Client: The target is large ribosomal subunit protein uL29, or possibly one domain of it. The site is a helical surface where lysines and arginines surround exposed hydrophobic side chains.

The target sequence: MKANEIRDLTTAEIEQKVKSLKEELFNLRFQLATGQLENTARIREVRKAIARMKTVIREREIAANK

The starting minibinder, 91 residues long: SEDEEDATPEDRRIFREMDKIQDEGQKEFRALMKELRKAPPGSKEAKKIEKEILKFFKRDEKEASAVYDPNPEEAADEIVKVGEKNLKALR

Here is the predicted structure of the unmutated complex.
Amino acid sequence: MKANEIRDLTTAEIEQKVKSLKEELFNLRFQLATGQLENTARIREVRKAIARMKTVIREREIAANK
Amino acid sequence: SEDEEDATPEDRRIFREMDKIQDEGQKEFRALMKELRKAPPGSKEAKKIEKEILKFFKRDEKEASAVYDPNPEEAADEIVKVGEKNLKALR
């Protein structure tokens, strides 16, 4: 998911997407370990998306505390 | 878009730490899956290894989530459920 799309979501929507992405990440890692997955590019993309979403949530929390 | 160009310094730090933890953990997971494949499906040996795999997932997700999540225990508990589903599918 692109950064612009993340900023359009509420914090609750972002948290739900993080949950879904963690499940996808786990399934991809499972496929990698069983030999069903050869390309790790999606794994890295999902990790990056999770990181971006968590920093957006954190930035919103910081701004709200001011 | 370029993930690295669009990322803040905090994003890049979180990504690098997650990537490192989980790539190192992937080696352990692959080894556990290799041992699971050697055991007869549904055997006591297989069930023991499956429990070790679930313990690994919980620890791995807890460590990776702790980089950015104040509640890594909840993340780890949720991943265990996904792990149980995937292990059942192998049977």

Consultant: All structures and binding effects here are computed predictions, not experimental measurements. Each candidate is compared with the parent sequence, meaning the best design so far, and mutations always refer to the binder.

Client: What does F29L do? In helix 1, F29 rests against target F30 and A33.

Consultant: Predicted affinity is about the same, so the parent sequence stays. Leucine keeps target A33 and trades F30 for R29, which suggests that a smaller hydrophobic side chain can serve here.

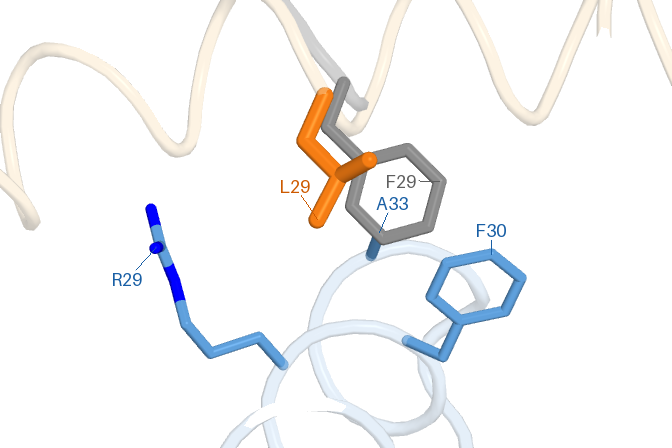
F29L near target R29, F30 and A33, with the old side chain gray, the new one orange and target residues blue. Throughout, dashed lines are the polar contacts of just the one model drawn; some don't hold up in repeat predictions, and the text doesn't count them.

Client: And D60L? This helix 2 aspartate forms a salt bridge with target R29.

Consultant: It is predicted to destabilize the complex. Leucine hardly reaches target R29, and binder M18 loses its packing against target R47. Removing the arginine's charge partner is the likely cost.

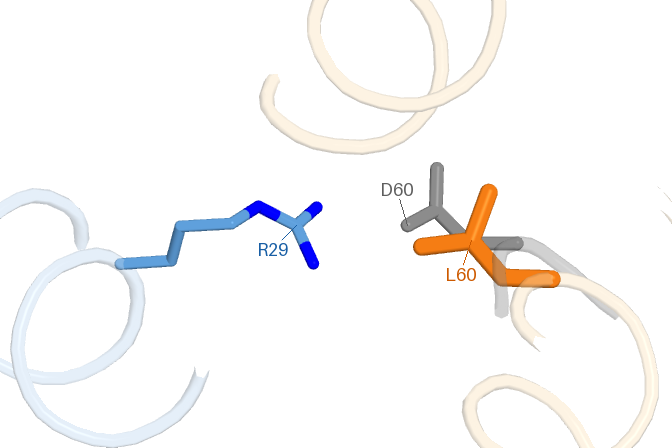
D60L beside target R29.

Client: M18 in helix 1 lies against target R47. How does M18A fare?

Consultant: This candidate ranks worse. Alanine makes no lasting target contact, and a new salt bridge from binder E4 to target K48 does not make up for it. The position probably needs a longer side chain to span the gap.

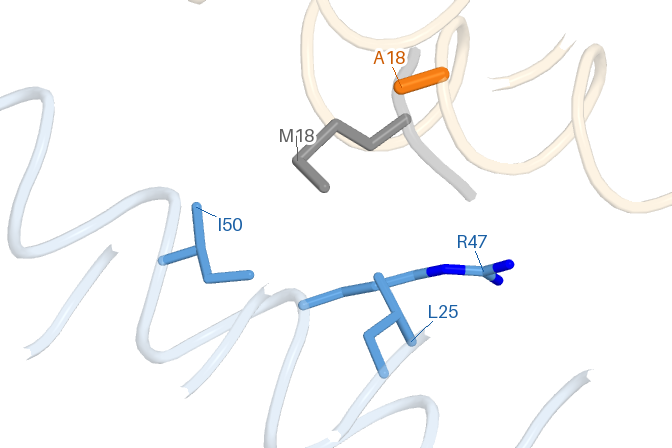
M18A with target L25, R47 and I50.

Client: What about Q22E? Q22, in helix 1, hydrogen bonds to target R47 and meets target R29 through packing and a backbone hydrogen bond.

Consultant: Predicted affinity decreases. Glutamate forms salt bridges with both arginines and touches target I43, but the backbone hydrogen bond disappears, as do the links from binder D19 to target R47 and binder N86 to target N27. Added charge pairs apparently cannot replace the network around the neutral amide.

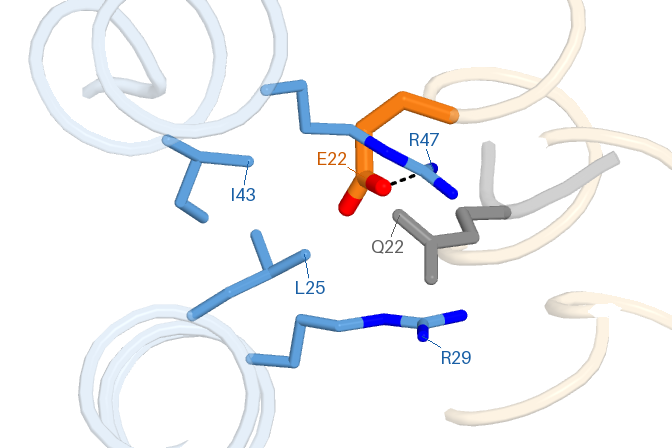
Q22E among target L25, R29, I43 and R47.

Client: A7, in the loop before helix 1, only grazes target R52. What happens with A7M?

Consultant: The mutation is predicted to stabilize the complex and joins the parent sequence. Methionine lies against target K48 and binder F29 gains contact with target R29, although binder D3 loses its packing and salt bridge with target R52. A lysine has a long hydrocarbon stem, which plausibly suits the flexible, nonpolar methionine.

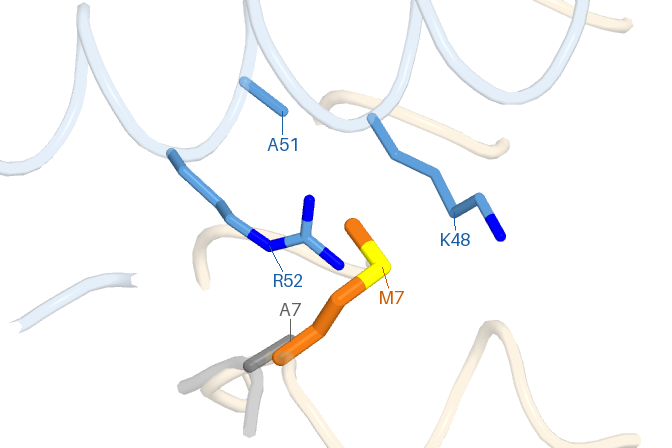
A7M near target K48, A51 and R52.

Client: How about Q26V? In helix 1, Q26 hydrogen bonds to both the backbone and side chain of target R29, and touches target L32.

Consultant: That is expected to hurt. Valine cannot make those hydrogen bonds and only brushes target L32, so it seems to give up the hold on the arginine with nothing in return.

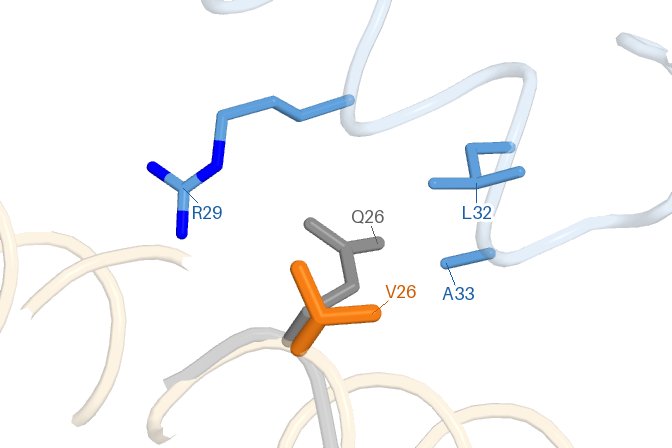
Q26V facing target R29, L32 and A33.

Client: And M18V+Q22Y? In the parent sequence, M18 contacts target R47 and I50, while Q22 packs and hydrogen bonds with target R29 and R47.

Consultant: Predicted affinity decreases sharply. Valine has no stable target contact. Tyrosine lies against target L25, R29 and R47 and keeps the backbone hydrogen bond, but loses the bond to R47. Shorter reach and a missing polar link may both matter, though their shares cannot be separated.

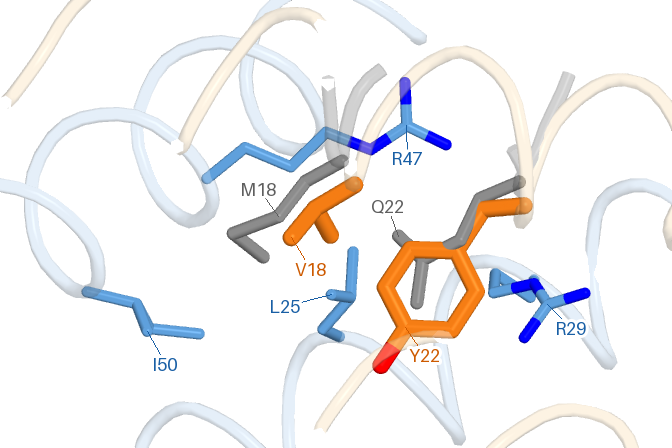
M18V+Q22Y with target L25, R29, R47 and I50.

Client: What does Q26W do in place of the glutamine's contacts with target R29 and L32?

Consultant: It ranks worse than the parent sequence. Tryptophan covers target L32 and A33 but does not engage R29. That arginine also loses its backbone hydrogen bond with binder Q22 and its packing with binder F29. Bulk nearby is probably a poor substitute for holding the arginine itself.

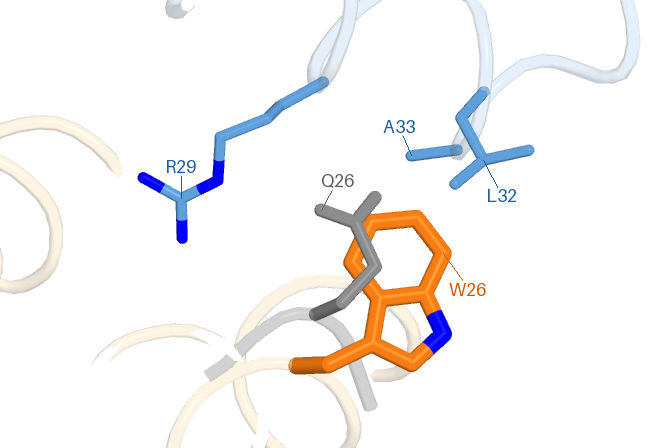
Q26W beside target R29, L32 and A33.

Client: Consider I14H+N86K. I14 in helix 1 sits on target A51, and N86 in helix 3 hydrogen bonds to target N27 and touches F30.

Consultant: Together they are predicted to destabilize the complex. Histidine makes no persistent contact, while lysine keeps target F30 but loses the N27 bond. Lost hydrophobic packing, or extra positive charge near a basic target, could be responsible, but neither mutation is isolated.

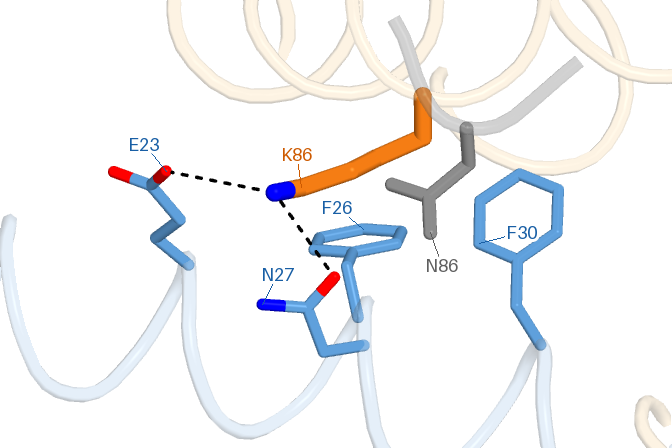
N86K near target E23, F26, N27 and F30.

Client: F57 in helix 2 presses against target F26 and F30. What about F57I?

Consultant: Predicted affinity increases, and F57I is carried forward alongside A7M. Isoleucine contacts only target F26, and binder Y68 loses its packing on target K22. The contacts do not explain the gain, though a smaller side chain might fit more comfortably beside the aromatic rings.

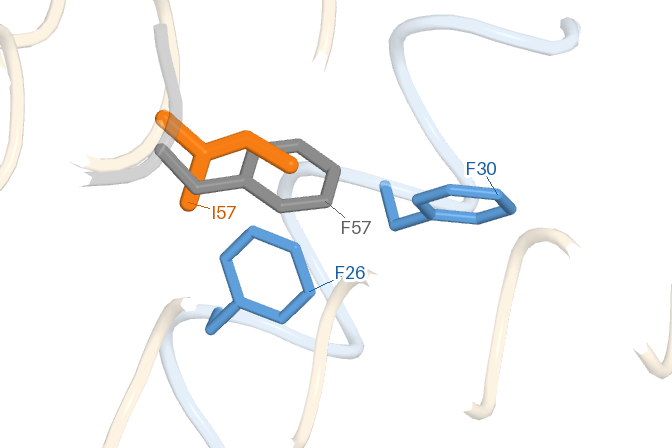
F57I with target F26 and F30.

Client: And R30K? Binder R30, in helix 1, makes only glancing contact with target A33.

Consultant: The ranking is essentially unchanged, and the mutation is not kept. Lysine is just as marginal at target A33, as might be expected when one long, positive side chain replaces another at the interface's edge.

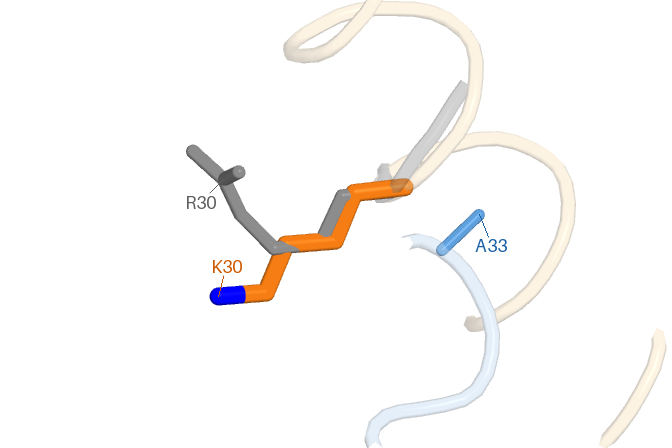
R30K beside target A33.

Client: E2, in the binder's opening loop, scarcely reaches target K2. How does E2G compare?

Consultant: It ranks about level, so the parent sequence stands. Glycine has no regular target contact, and the glutamate probably contributes little to begin with.

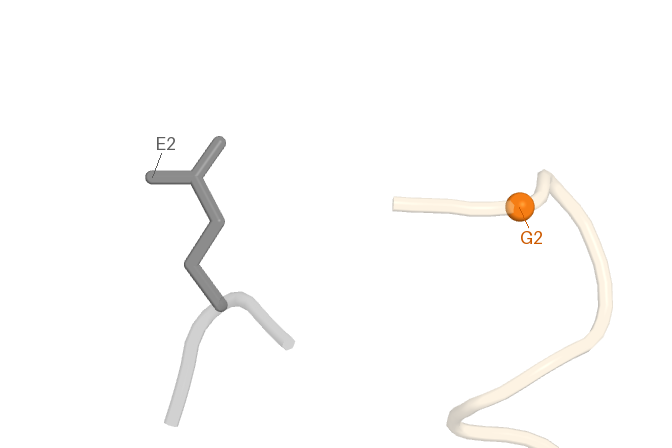
E2G with the old binder laid onto the new pose and no target residue close enough to draw.

Client: What about Q26L+F29M? Q26 holds target R29 and L32, and binder F29 now contacts target F26, R29, F30 and A33.

Consultant: The pair is expected to hurt. Leucine touches target L32 and A33 without bonding to R29, and methionine keeps the phenylalanine's partners except target F26. Leaving the arginine unengaged from position 26 echoes the valine and tryptophan candidates, but F29M may contribute too.

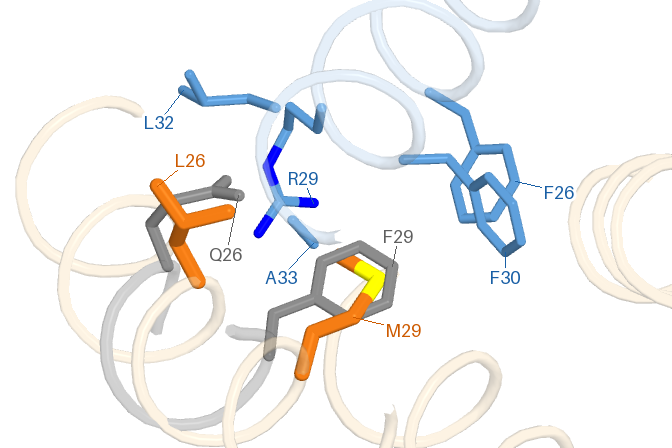
Q26L+F29M among target F26, R29, F30, L32 and A33.

Client: How does D11E+D19S fare? Both sit in helix 1. D11 touches target R52 and T55 and hydrogen bonds to the latter, while D19 forms a salt bridge with target R47.

Consultant: This candidate ranks better, and both mutations enter the parent sequence. Glutamate keeps the packing without the hydrogen bond, serine rests against target R47, and binder I79 gains contact with target E23. With polar links lost, the contacts offer no clear explanation, and neither mutation can take sole credit.

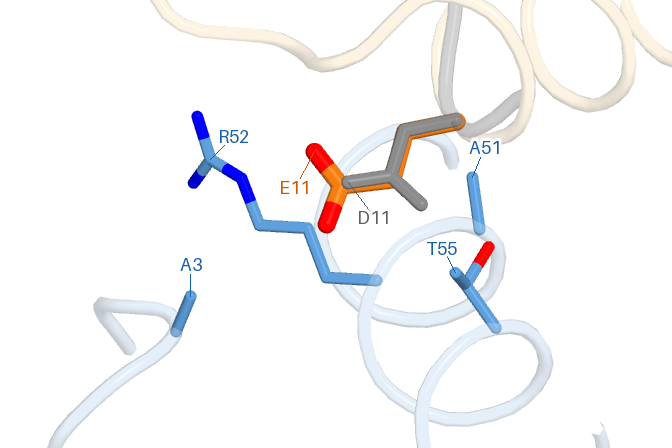
D11E near target A3, A51, R52 and T55.

Client: And N86A, at the asparagine that bonds to target N27 and touches F30?

Consultant: Predicted affinity holds roughly steady, and the parent sequence keeps N86. Alanine still contacts target F30, so the hydrogen bond looks dispensable. Its loss alone is therefore unlikely to explain I14H+N86K.

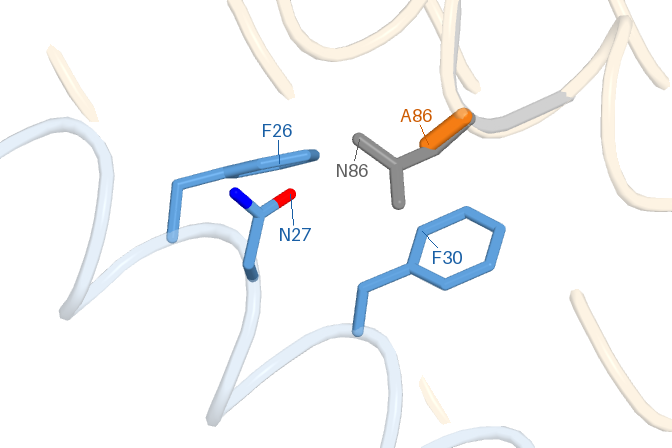
N86A with target F26, N27 and F30.

Client: What does Q26I do? The glutamine still hydrogen bonds to target R29 and lies against L32.

Consultant: It is predicted to be about neutral and is not adopted. Isoleucine loses the hydrogen bonds but packs against target R29 as well as L32 and A33. Valine, tryptophan and leucine all lack that arginine contact, so it may compensate, although the parent sequence also differs between these comparisons.

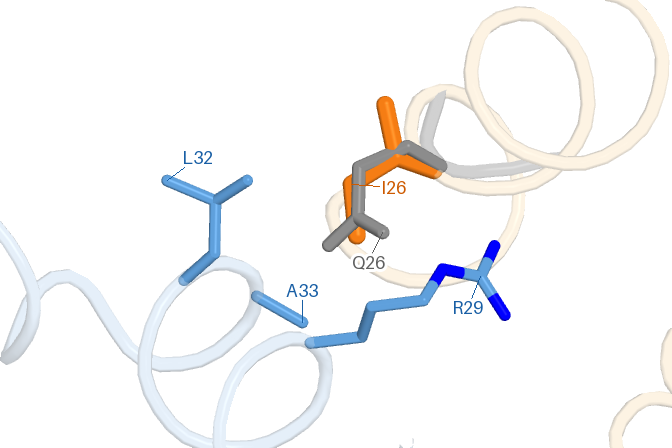
Q26I facing target R29, L32 and A33.

Client: How about E10R+M33Q? In helix 1, E10 touches target T55, and M33 lies across target F30, A33 and T34.

Consultant: The pair is predicted to destabilize the complex greatly and is set aside. Arginine keeps target T55 but brings a positive charge close to target R58. Glutamine retains only target A33, and binder F29 loses target F26. Charge repulsion and lost hydrophobic cover are both plausible causes.

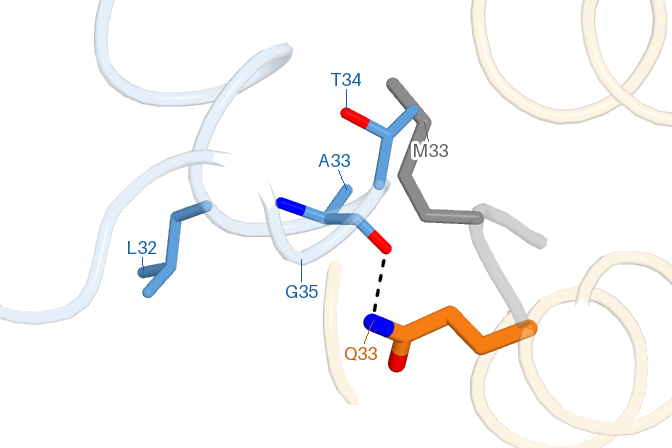
M33Q near target L32, A33, T34 and G35, with the old binder laid onto the new pose.

Client: Which design ranks best overall?

Consultant: The one carrying A7M+D11E+D19S+F57I. It ranks far better than the start, and its interface is predicted with confidence.

Its sequence: SEDEEDMTPEERRIFREMSKIQDEGQKEFRALMKELRKAPPGSKEAKKIEKEILKFIKRDEKEASAVYDPNPEEAADEIVKVGEKNLKALR

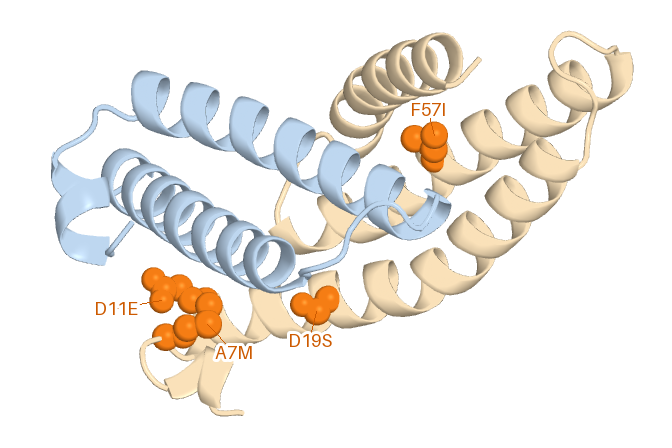
The whole final complex, with the target pale blue, the binder pale orange and the side chains of A7M, D11E, D19S and F57I as orange spheres.

Client: So what does this target want from a binder?

Consultant: The predictions favor hydrophobic cover over target F26, F30 and A33, supplied by binder F29, M33, I57, I79, V82, L87 and L90. Larger is not always preferred, since isoleucine outranks phenylalanine at position 57 and leucine matches it at 29.

They also favor polar partners around target R29 and R47, namely binder Q22, D23, Q26 and D60. Position 60 prefers its acid to leucine, whereas 22 prefers the neutral amide to an acid. Position 26 appears to need contact with target R29, through glutamine's hydrogen bonds or isoleucine's packing.

Along target R47, K48, I50 and A51, the favored side chains are nonpolar ones with enough reach, as in binder M7, I14, F15 and M18. Binder E11 and S19 are supported only as a pair, while positions 2, 30 and 86 tolerate the single mutations considered.

The predictions argue against shortening binder M18 or leaving target R29 without its partners. Less certainly, because the evidence comes from paired mutations, they discourage polar replacements at binder positions 14 and 33 and positive charge beside target R58.